# Side-chain recognition at an Activator of Hsp90 ATPase homologue domain

A site built mostly from loops presents backbone amides and carbonyls alongside charged and nonpolar side chains. A partner must fit this uneven surface while compensating the polar groups it strips of water. Here the site, which also takes in part of a helix and some strand residues, belongs to the Activator of Hsp90 ATPase homologue 1/2-like C-terminal domain-containing protein from Micromonosporaceae.

Target sequence: MESGRAAVTRIVHLPHSDSEDGDMPQEKTTSATRTATKSTTARKPKPPNYDPFVRHSVTVATDRETAFKVFLENFPQWWPENFRTTKVGAPLGVDPKKGGRLYEIDEQGEEHTFGLIRTVDAPDTLAVGWRLNGFGRIDPDNASEFTVTFVRDGQKKTRVEVEHTHFDRMGTKHAKRVRNGMDKGWPTILASFEKRIKEVTAT

The binder is a 70-residue minibinder with two helices joined by a loop.

Starting sequence: MTEEERDLELLRRLYREYDAARAVFYPFRLDHGGGVDLTPEEEARYQRYKREFYAAYSRYFKQRAKVRAQ

In silico complex, binder last:
């Protein structure tokens, strides 16, 4: 009776679906430099047996410029602890520009880059290459990607829309599992962001 | 066995313990969207796995720092 309302904020997300259980054959890894000398039974990749897009949104009571700055520049202050790979309480950092890093700092002071900022089109769009695989490891070569779009939704309201894709890049056998975990997690992440917005805009 | 060899042996053992604890904690967390919708029994498991992981994490990284310093 009470399912699906754990997010107390007004988060627009896909309807929950409990019934999907698809096993897709894993896509073969290929070495790229061999050309044309053989290929009799190579098959085209099958469509994934999961929705490859994770989409969620939250509306925040501030303008786009503020929402954009808080999302990116305050990332270390609002990103939830349950979506990190280092010890709880370890510092997070951000270099808030195109080509900049999102990173954790371990107990020895070493930086662990878990995100690469690919697009900063303030105040409209932010895109991040996301290296966390959900199994407590960072994969520098095989990042998923999330894009955040900031859309005016009233006089002092902004709809913040997230689209997270390319989970197959994080290990094709585990892509569905990672996708589903992030689909469950993004509403909580966006609620944390909205809470930060309320804190920094309280007067 | 030298002190350096002993320190490296301990480092390898602590790494295995850290990696084993990671392999229990993180998949559980992932499957539950970072800790949403946990039953009381699942919450108890989550807190146990989290505690065990951070203990193993701390032991491994402390030894790793020792080895890197020498």
């Amino acid at each position: 009776m009470e399912s699906g309302r754990a997010a107390v904020t007004r988060i627009v997300h896909l309807p929950h679906s409990d019934s999907e259980d698809g096993d897709m054959p894993q896509e073969k890894t290929t070495s790229a430099t061999r050309t044309a000398t053989k290929s009799t039974t190579a098959r085209k990749p099958k469509p994934p047996n999961y929705d490859p897009f994770v989409r969620h949104s939250v509306t925040v009571a501030t303008d786009r410029e503020t929402a954009f700055k808080v999302f990116l520049e305050n990332f270390p202050q609002w990103w939830p602890e349950n979506f990190r790979t280092t010890k709880v309480g370890a510092p997070l950092g951000v270099d808030p520009k195109k080509g900049g890093r999102l990173y954790e700092i371990d107990e020895q002071g070493e930086e662990h880059t878990f995100g690469l900022i690919r697009t900063v089109d303030a105040p409209d769009t932010l895109a991040v290459g996301w290296r966390l695989n959900g199994f407590g490891r960072i994969d520098p070569d095989n990042a998923s990607e999330f894009t955040v779009t900031f859309v005016r939704d009233g006089q002092k309201k902004t709809r913040v829309e997230v689209e997270h894709t390319h989970f197959d890049r994080m290990g094709t056998k585990h892509a569905k599992r990672v996708r589903n975990g992030m689909d469950k997690g993004w509403p909580t992440i966006l609620a944390s962001f909205e809470k930060r917005i309320k804190e920094v805009t309280a007067t | 066995m030298t002190e350096e060899e002993r320190d490296l042996e301990l480092l390898r053992r602590l790494y295995r313990e850290y990696d084993a604890a990671r392999a229990v904690f993180y998949p559980f967390r992932l499957d539950h969207g970072g800790g949403v919708d946990l039953t009381p029994e699942e919450e108890a498991r989550y807190q146990r796995y989290k505690r065990e992981f951070y203990a193993a994490y701390s032991r491994y990284f402390k030894q790793r720092a020792k080895v890197r310093a020498q």

All structures and binding effects described here are computed, not measured. Each design modifies the running best, initially the starting sequence. Residues numbered above 70 are the target's, and lower numbers are the binder's unless stated otherwise.

Design 1. Modeling suggests that with Gly33Leu + Tyr57Lys the binder loses affinity. Gly33, in the loop, lies lightly against the target's Phe83, Gly181, Lys184 and Gly185, while Tyr57 in helix 2 rests on Lys87. The variant cannot be placed reliably. Leucine may crowd the loop, and lysine may be repelled by Lys87, but the two effects cannot be separated.

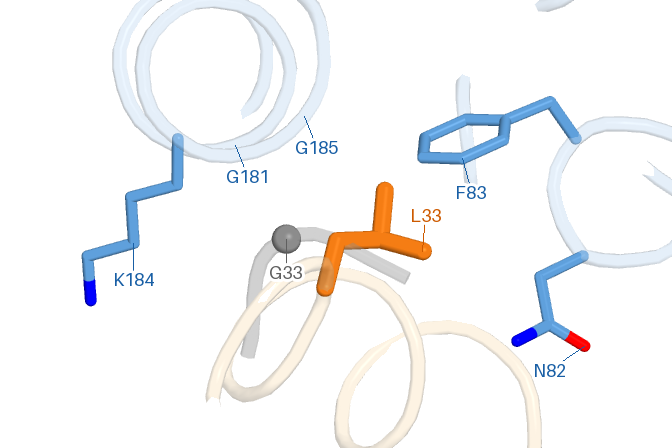
Gly33Leu overlaid on the earlier pose, with the old side chain gray, the new one orange, and target residues including Phe83, Gly181 and Lys184 blue. The close-ups each come from a single predicted structure, whose polar contacts are dashed; the description keeps to bonds found in a majority of the models.

Design 2. His32Glu is predicted to weaken affinity greatly. His32, at the end of helix 1, only grazes the target's Lys184, and no dependable pose emerges with glutamate. An acid near a lysine might seem favorable, so the contacts do not explain this loss.

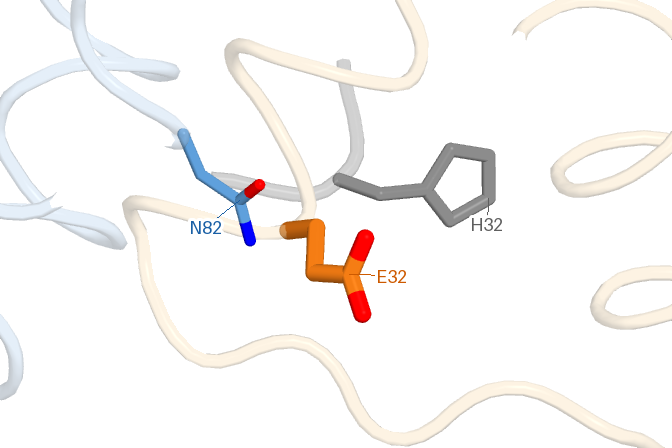
His32Glu overlaid on the earlier pose, near the target's Asn82.

Design 3. Judged against the running best, Leu30Gln + Asp31Glu confers much weaker predicted binding. Leu30 in helix 1 lies against the target's Gly134, Phe135, Arg177, Val178 and Gly181. Asp31 forms a salt bridge with Arg177, and its backbone hydrogen-bonds to Lys184. The variant's placement is uncertain, but a polar amide may suit the leucine's niche poorly, and a longer acid may misalign the ion pair.

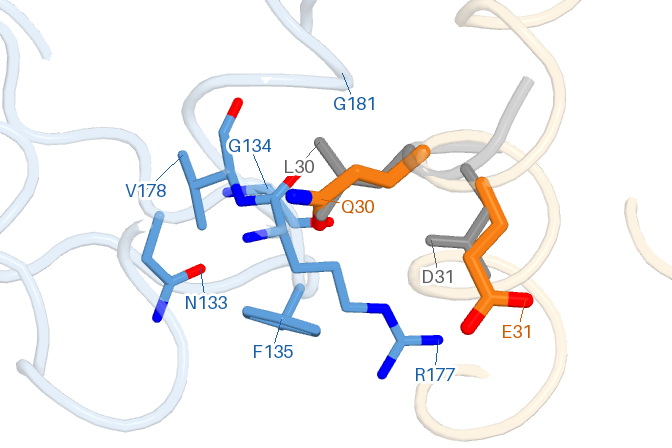
Leu30Gln + Asp31Glu overlaid on the earlier pose, beside the target's Phe135, Arg177 and Gly181.

Design 4. For Tyr26Trp, the predicted outcome is a gain of affinity. In helix 1, tyrosine contacts the target's Thr85, Phe135 and Gly136 and hydrogen-bonds to the Thr85 backbone. Tryptophan keeps those neighbors, adds Phe83, Arg84, Leu132 and Gly134, and bonds to the Asn133 backbone instead. The larger indole probably fills the space between two target loops more completely. The binder shifts, bringing Ala23 onto Phe135 and drawing Leu30 off it. This design becomes the running best.

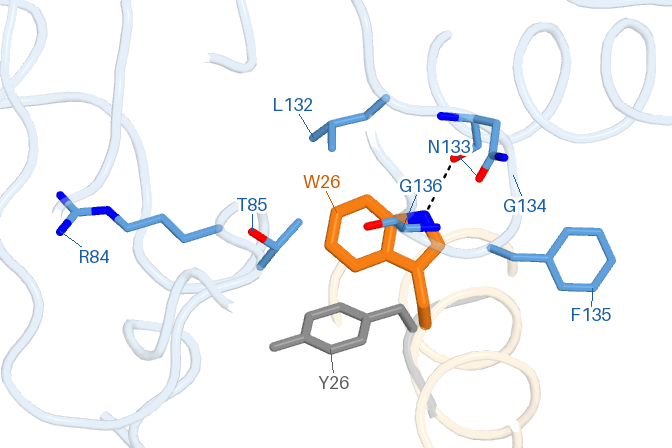
Tyr26Trp among the target's Thr85, Leu132, Asn133 and Phe135, with the old binder overlaid on the new pose.

Design 5. The computed call for Phe61Tyr + Arg68Asn is that binding is sharply down. In helix 2, Phe61 meets the target's Asp106 and bonds through its backbone to Gln108, while Arg68 pairs with Glu110. No trustworthy pose results. Short, neutral asparagine cannot reproduce that salt bridge, although the added hydroxyl at 61 could also be responsible.

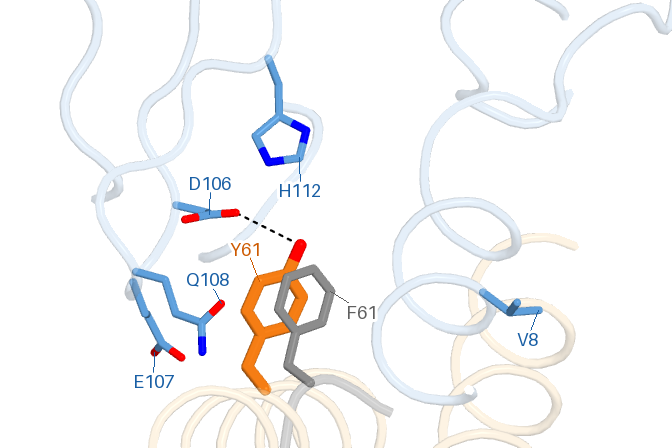
Phe61Tyr beside the target's Asp106, Glu107 and Gln108.

Design 6. Modeling suggests that with Arg64Leu + Ala65Ser the binder retains about the same affinity. Arg64 in helix 2 forms salt bridges with the target's Asp106 and Glu110 and a hydrogen bond with Gln108. Leucine simply leans on Gln108, which residue 65 skims in either form. The ion pairs may be worth little more than their desolvation cost, or new packing in the shifted pose may compensate. Neither swap is kept.

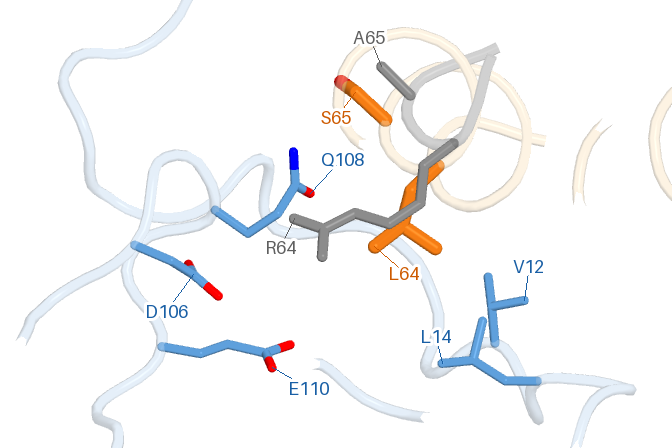
Arg64Leu + Ala65Ser near the target's Asp106, Gln108 and Glu110.

Design 7. Leu11Tyr + Pro27Val is predicted to improve affinity greatly. Both swaps lie in helix 1. Leu11 brushes the target's Leu14, whereas tyrosine finds no lasting partner. Pro27 touches Phe135 and Arg177, and valine retains Phe135. As the pose adjusts, Phe25 reaches Val88, Tyr46 hydrogen-bonds to Asn82, and Arg22 bonds to the Gly136 backbone. Replacing proline restores a backbone NH and may regularize the helix, though neither swap is tested alone. Both are carried forward.

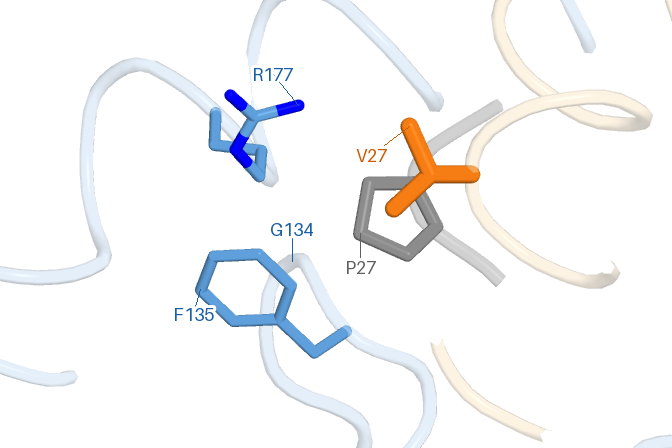
Pro27Val beside the target's Gly134, Phe135 and Arg177.

Design 8. Judged against the running best, Phe61Ile confers essentially no change in predicted binding. The ring spans the target's Asp106, Glu107 and Gln108, while isoleucine touches only Gln108, preserving the hydrogen bond from its own backbone. The pose shifts, moving Tyr57 from Lys87 to Thr86. An aromatic ring appears dispensable at 61, but the running best stands.

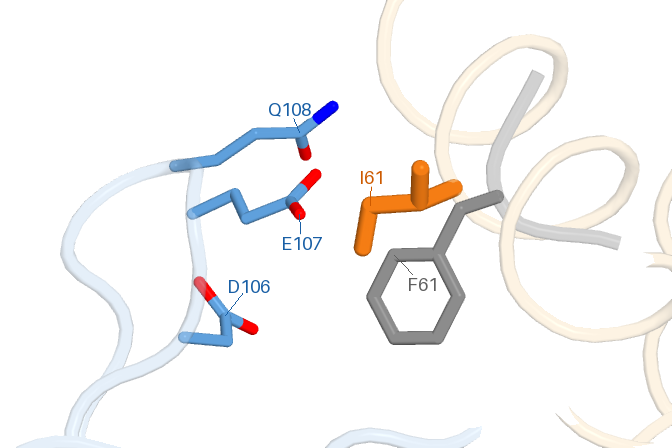
Phe61Ile against the target's Asp106, Glu107 and Gln108.

Design 9. For Tyr54Ala + Phe61Ile, the predicted outcome is a gain of affinity. Tyr54 in helix 2 lies on the target's Lys87 and hydrogen-bonds to the Val88 backbone, whereas alanine scarcely reaches Val88. Ile61 keeps Glu107 and Gln108 but leaves Asp106. Elsewhere, Tyr18 gains a bond to the Thr86 backbone, Arg22 meets Thr85, and Lys50 meets Val88. Since Phe61Ile alone is neutral, the gain points to Tyr54Ala, by itself or with isoleucine, perhaps because less bulk lets the helices reseat. Both swaps join the running best.

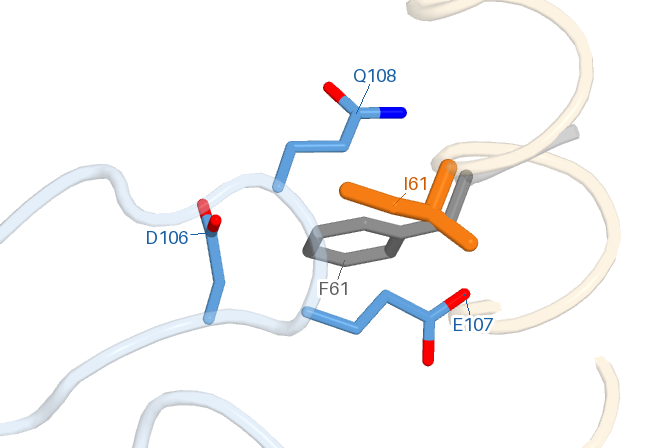
Phe61Ile with the target's Asp106, Glu107 and Gln108.

Design 10. The computed call for Leu30Ile is that binding is flat. Either isomer rests against the target's Phe83 and Gly181, and Val36 gains contact with Thr188. This niche seems indifferent to where the nonpolar side chain branches. Leucine stays.

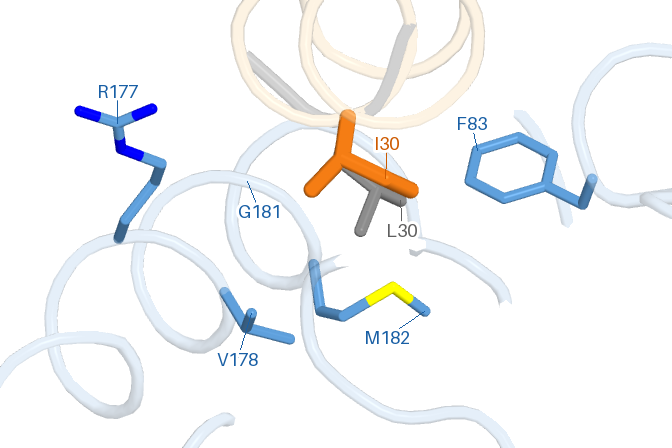
Leu30Ile near the target's Phe83 and Gly181, with the old binder overlaid on the new pose.

Design 11. Modeling suggests that with Lys50Arg the binder keeps roughly its affinity. This helix 2 residue still touches the target's Val88 and adds a salt bridge to Glu81. Competition from water may leave the new pair with little net value, and the swap is not adopted.

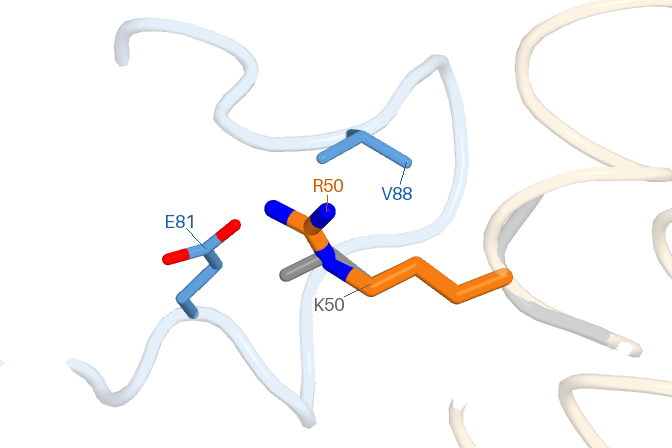
Lys50Arg beside the target's Glu81 and Val88, with the old binder overlaid on the new pose.

Design 12. Ala23Leu + Arg29Leu is predicted to weaken affinity severely. In helix 1, residue 23 contacts the target's Phe135 before and after. Arg29 hydrogen-bonds to the backbone of Asn82 and Arg84, while leucine touches Asn82 but has no side-chain donor. Unsatisfied carbonyls are a plausible cost, although extra bulk at 23 may also contribute as the pose shifts.

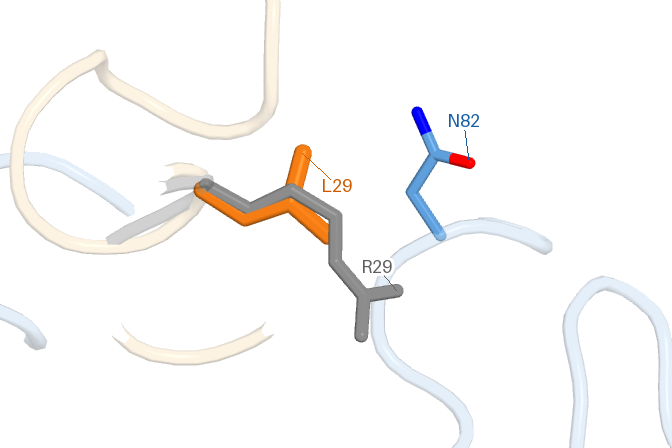
Arg29Leu beside the target's Asn82, with the old binder overlaid on the new pose.

Design 13. Judged against the running best, Gly35Ala + Val36Ala leaves predicted binding about level. Gly35 has no persistent target partner, and alanine there just reaches Asn82. Residue 36 grazes Thr188 either way. These loop positions appear peripheral, and neither swap is kept.

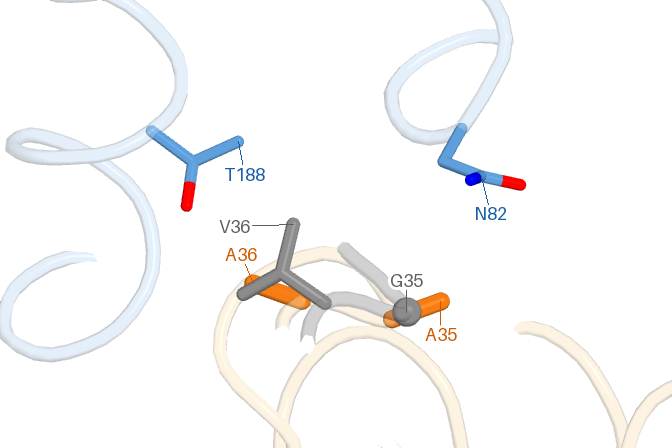
Gly35Ala + Val36Ala near the target's Asn82 and Thr188, with the old binder overlaid on the new pose.

Design 14. For Arg22Ser + Gly34Val, the predicted outcome is a loss of affinity. Arg22 in helix 1 lies along the target's Thr85 and Arg137. Serine removes the like-charge pairing but also nearly all that packing. In the loop, valine contacts Asn82 and Phe83, and the backbone hydrogen bond of residue 34 moves from Asn82 to Thr188, which Gly33 releases. Either lost packing or a reshaped loop could account for the decline.

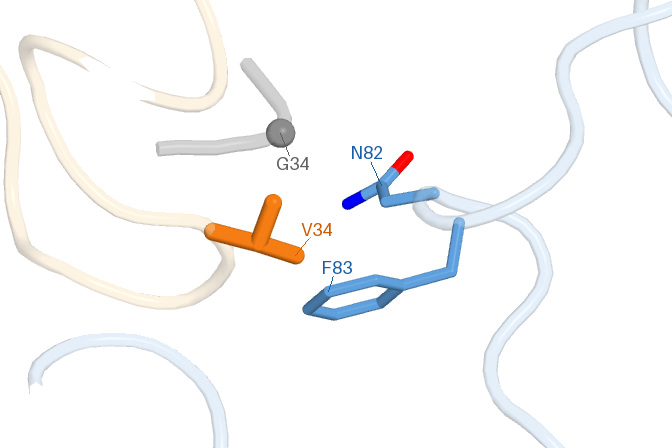
Gly34Val beside the target's Asn82 and Phe83.

Design 15. The computed call for Phe53Tyr + Tyr57Arg is that binding is far down. In helix 2, Phe53 covers the target's Lys87 and Val88, while Tyr57 covers Lys87 and Glu107 and bonds to the latter's backbone. After the swaps, Tyr53 hydrogen-bonds to the backbone of Thr85 and Thr86, and Arg57 bonds to the Thr86 backbone and pairs with Glu107. These polar gains, in a shifted pose, apparently fail to repay desolvation and the disturbed aromatic packing.

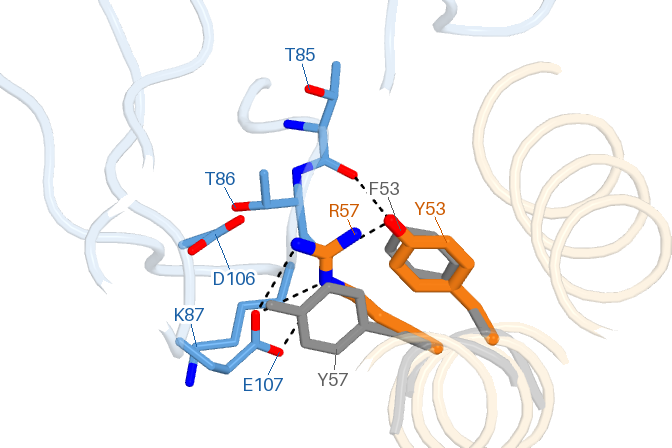
Phe53Tyr + Tyr57Arg near the target's Thr86, Lys87 and Glu107, with the old binder overlaid on the new pose.

Design 16. Modeling suggests that with Val27Ser + Leu30Lys the binder loses much of its affinity. Val27 sits against the target's Phe135 and Arg177, and Leu30 against Phe83 and Gly181. The variant has no well-defined placement. Both swaps put polar groups on a largely nonpolar patch, and lysine may also be repelled by Arg177.

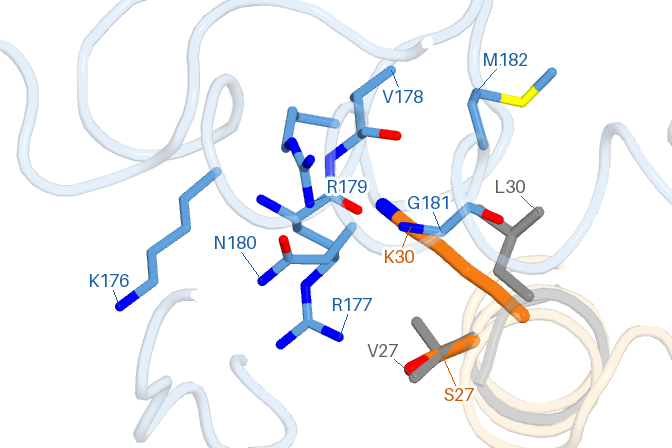
Val27Ser + Leu30Lys overlaid on the earlier pose, beside the target's Arg177, Val178 and Gly181.

Design 17. Trp26Pro is predicted to weaken affinity drastically. The indole contacts the target's Phe83, Thr85, Leu132, Phe135 and Gly136, of which proline retains only Thr85. The binder moves, and Asp19 loses its salt bridge with Arg137. Proline probably both vacates the space between the loops and distorts helix 1.

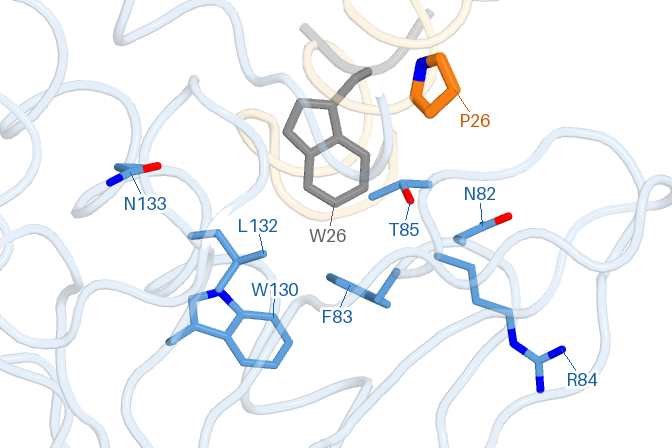
Trp26Pro among the target's Phe83, Thr85 and Leu132.

Design 18. Judged against the running best, Arg22Tyr + Ile61His confers greatly diminished predicted binding. Tyrosine keeps the target's Thr85 but leaves Arg137 for Gly136, bonding to its backbone. Histidine trades Glu107 for Asp106 and adds a hydrogen bond to Gln108. In the shifted pose, Trp26 leaves Thr85, and Tyr18 and Tyr46 lose their bonds to Thr86 and Asn82. These losses may outweigh the local gains, though neither swap can be singled out.

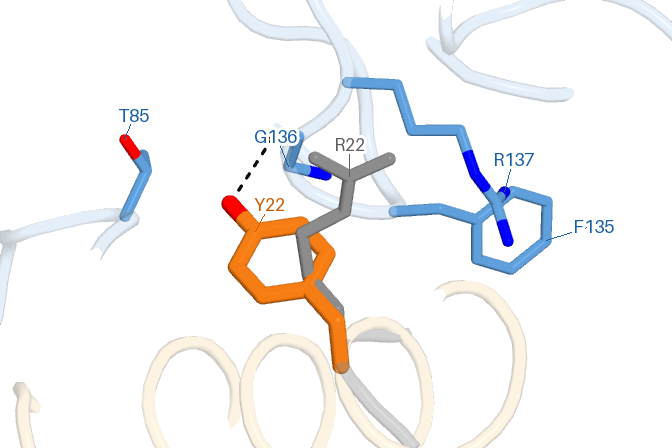
Arg22Tyr near the target's Thr85, Gly136 and Arg137, with the old binder overlaid on the new pose.

The best overall is design 9, which carries Leu11Tyr + Tyr26Trp + Pro27Val + Tyr54Ala + Phe61Ile. It is predicted to bind far better than the start, and its interface is modeled with confidence.

Final sequence: MTEEERDLELYRRLYREYDAARAVFWVFRLDHGGGVDLTPEEEARYQRYKREFAAAYSRYIKQRAKVRAQ

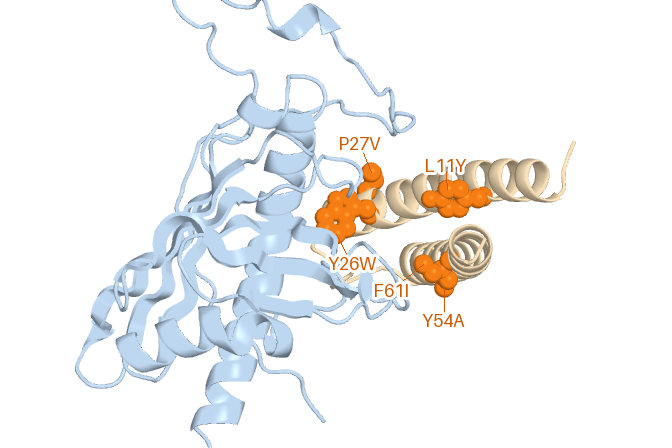
The final complex, with the target pale blue, the binder pale orange, and side chains that differ from the start as orange spheres.

The predictions favor a nonpolar core on helix 1: tryptophan at 26 between the target loops bearing Phe83 and Phe135, valine at 27, and leucine or isoleucine at 30. Around it, they favor keeping Arg29 as a donor to the target backbone, along with Arg22, a small Ala23, His32 and the glycines at 33 and 34. On helix 2, they favor Phe53 and Tyr57 over Lys87, a small residue at 54, a nonpolar one at 61, and Arg68 facing Glu110. Many of these preferences rest on paired swaps and remain individually uncertain. Positions 35, 36, 50, 64 and 65 tolerate the changes tried.

The predictions disfavor proline at 26, glutamate at 32, and designs with polar residues at 27 and 30 or bulk at 33 and 34. They also give little reason to trade established packing for extra hydrogen bonds or salt bridges, which do not by themselves ensure better computed affinity at this site.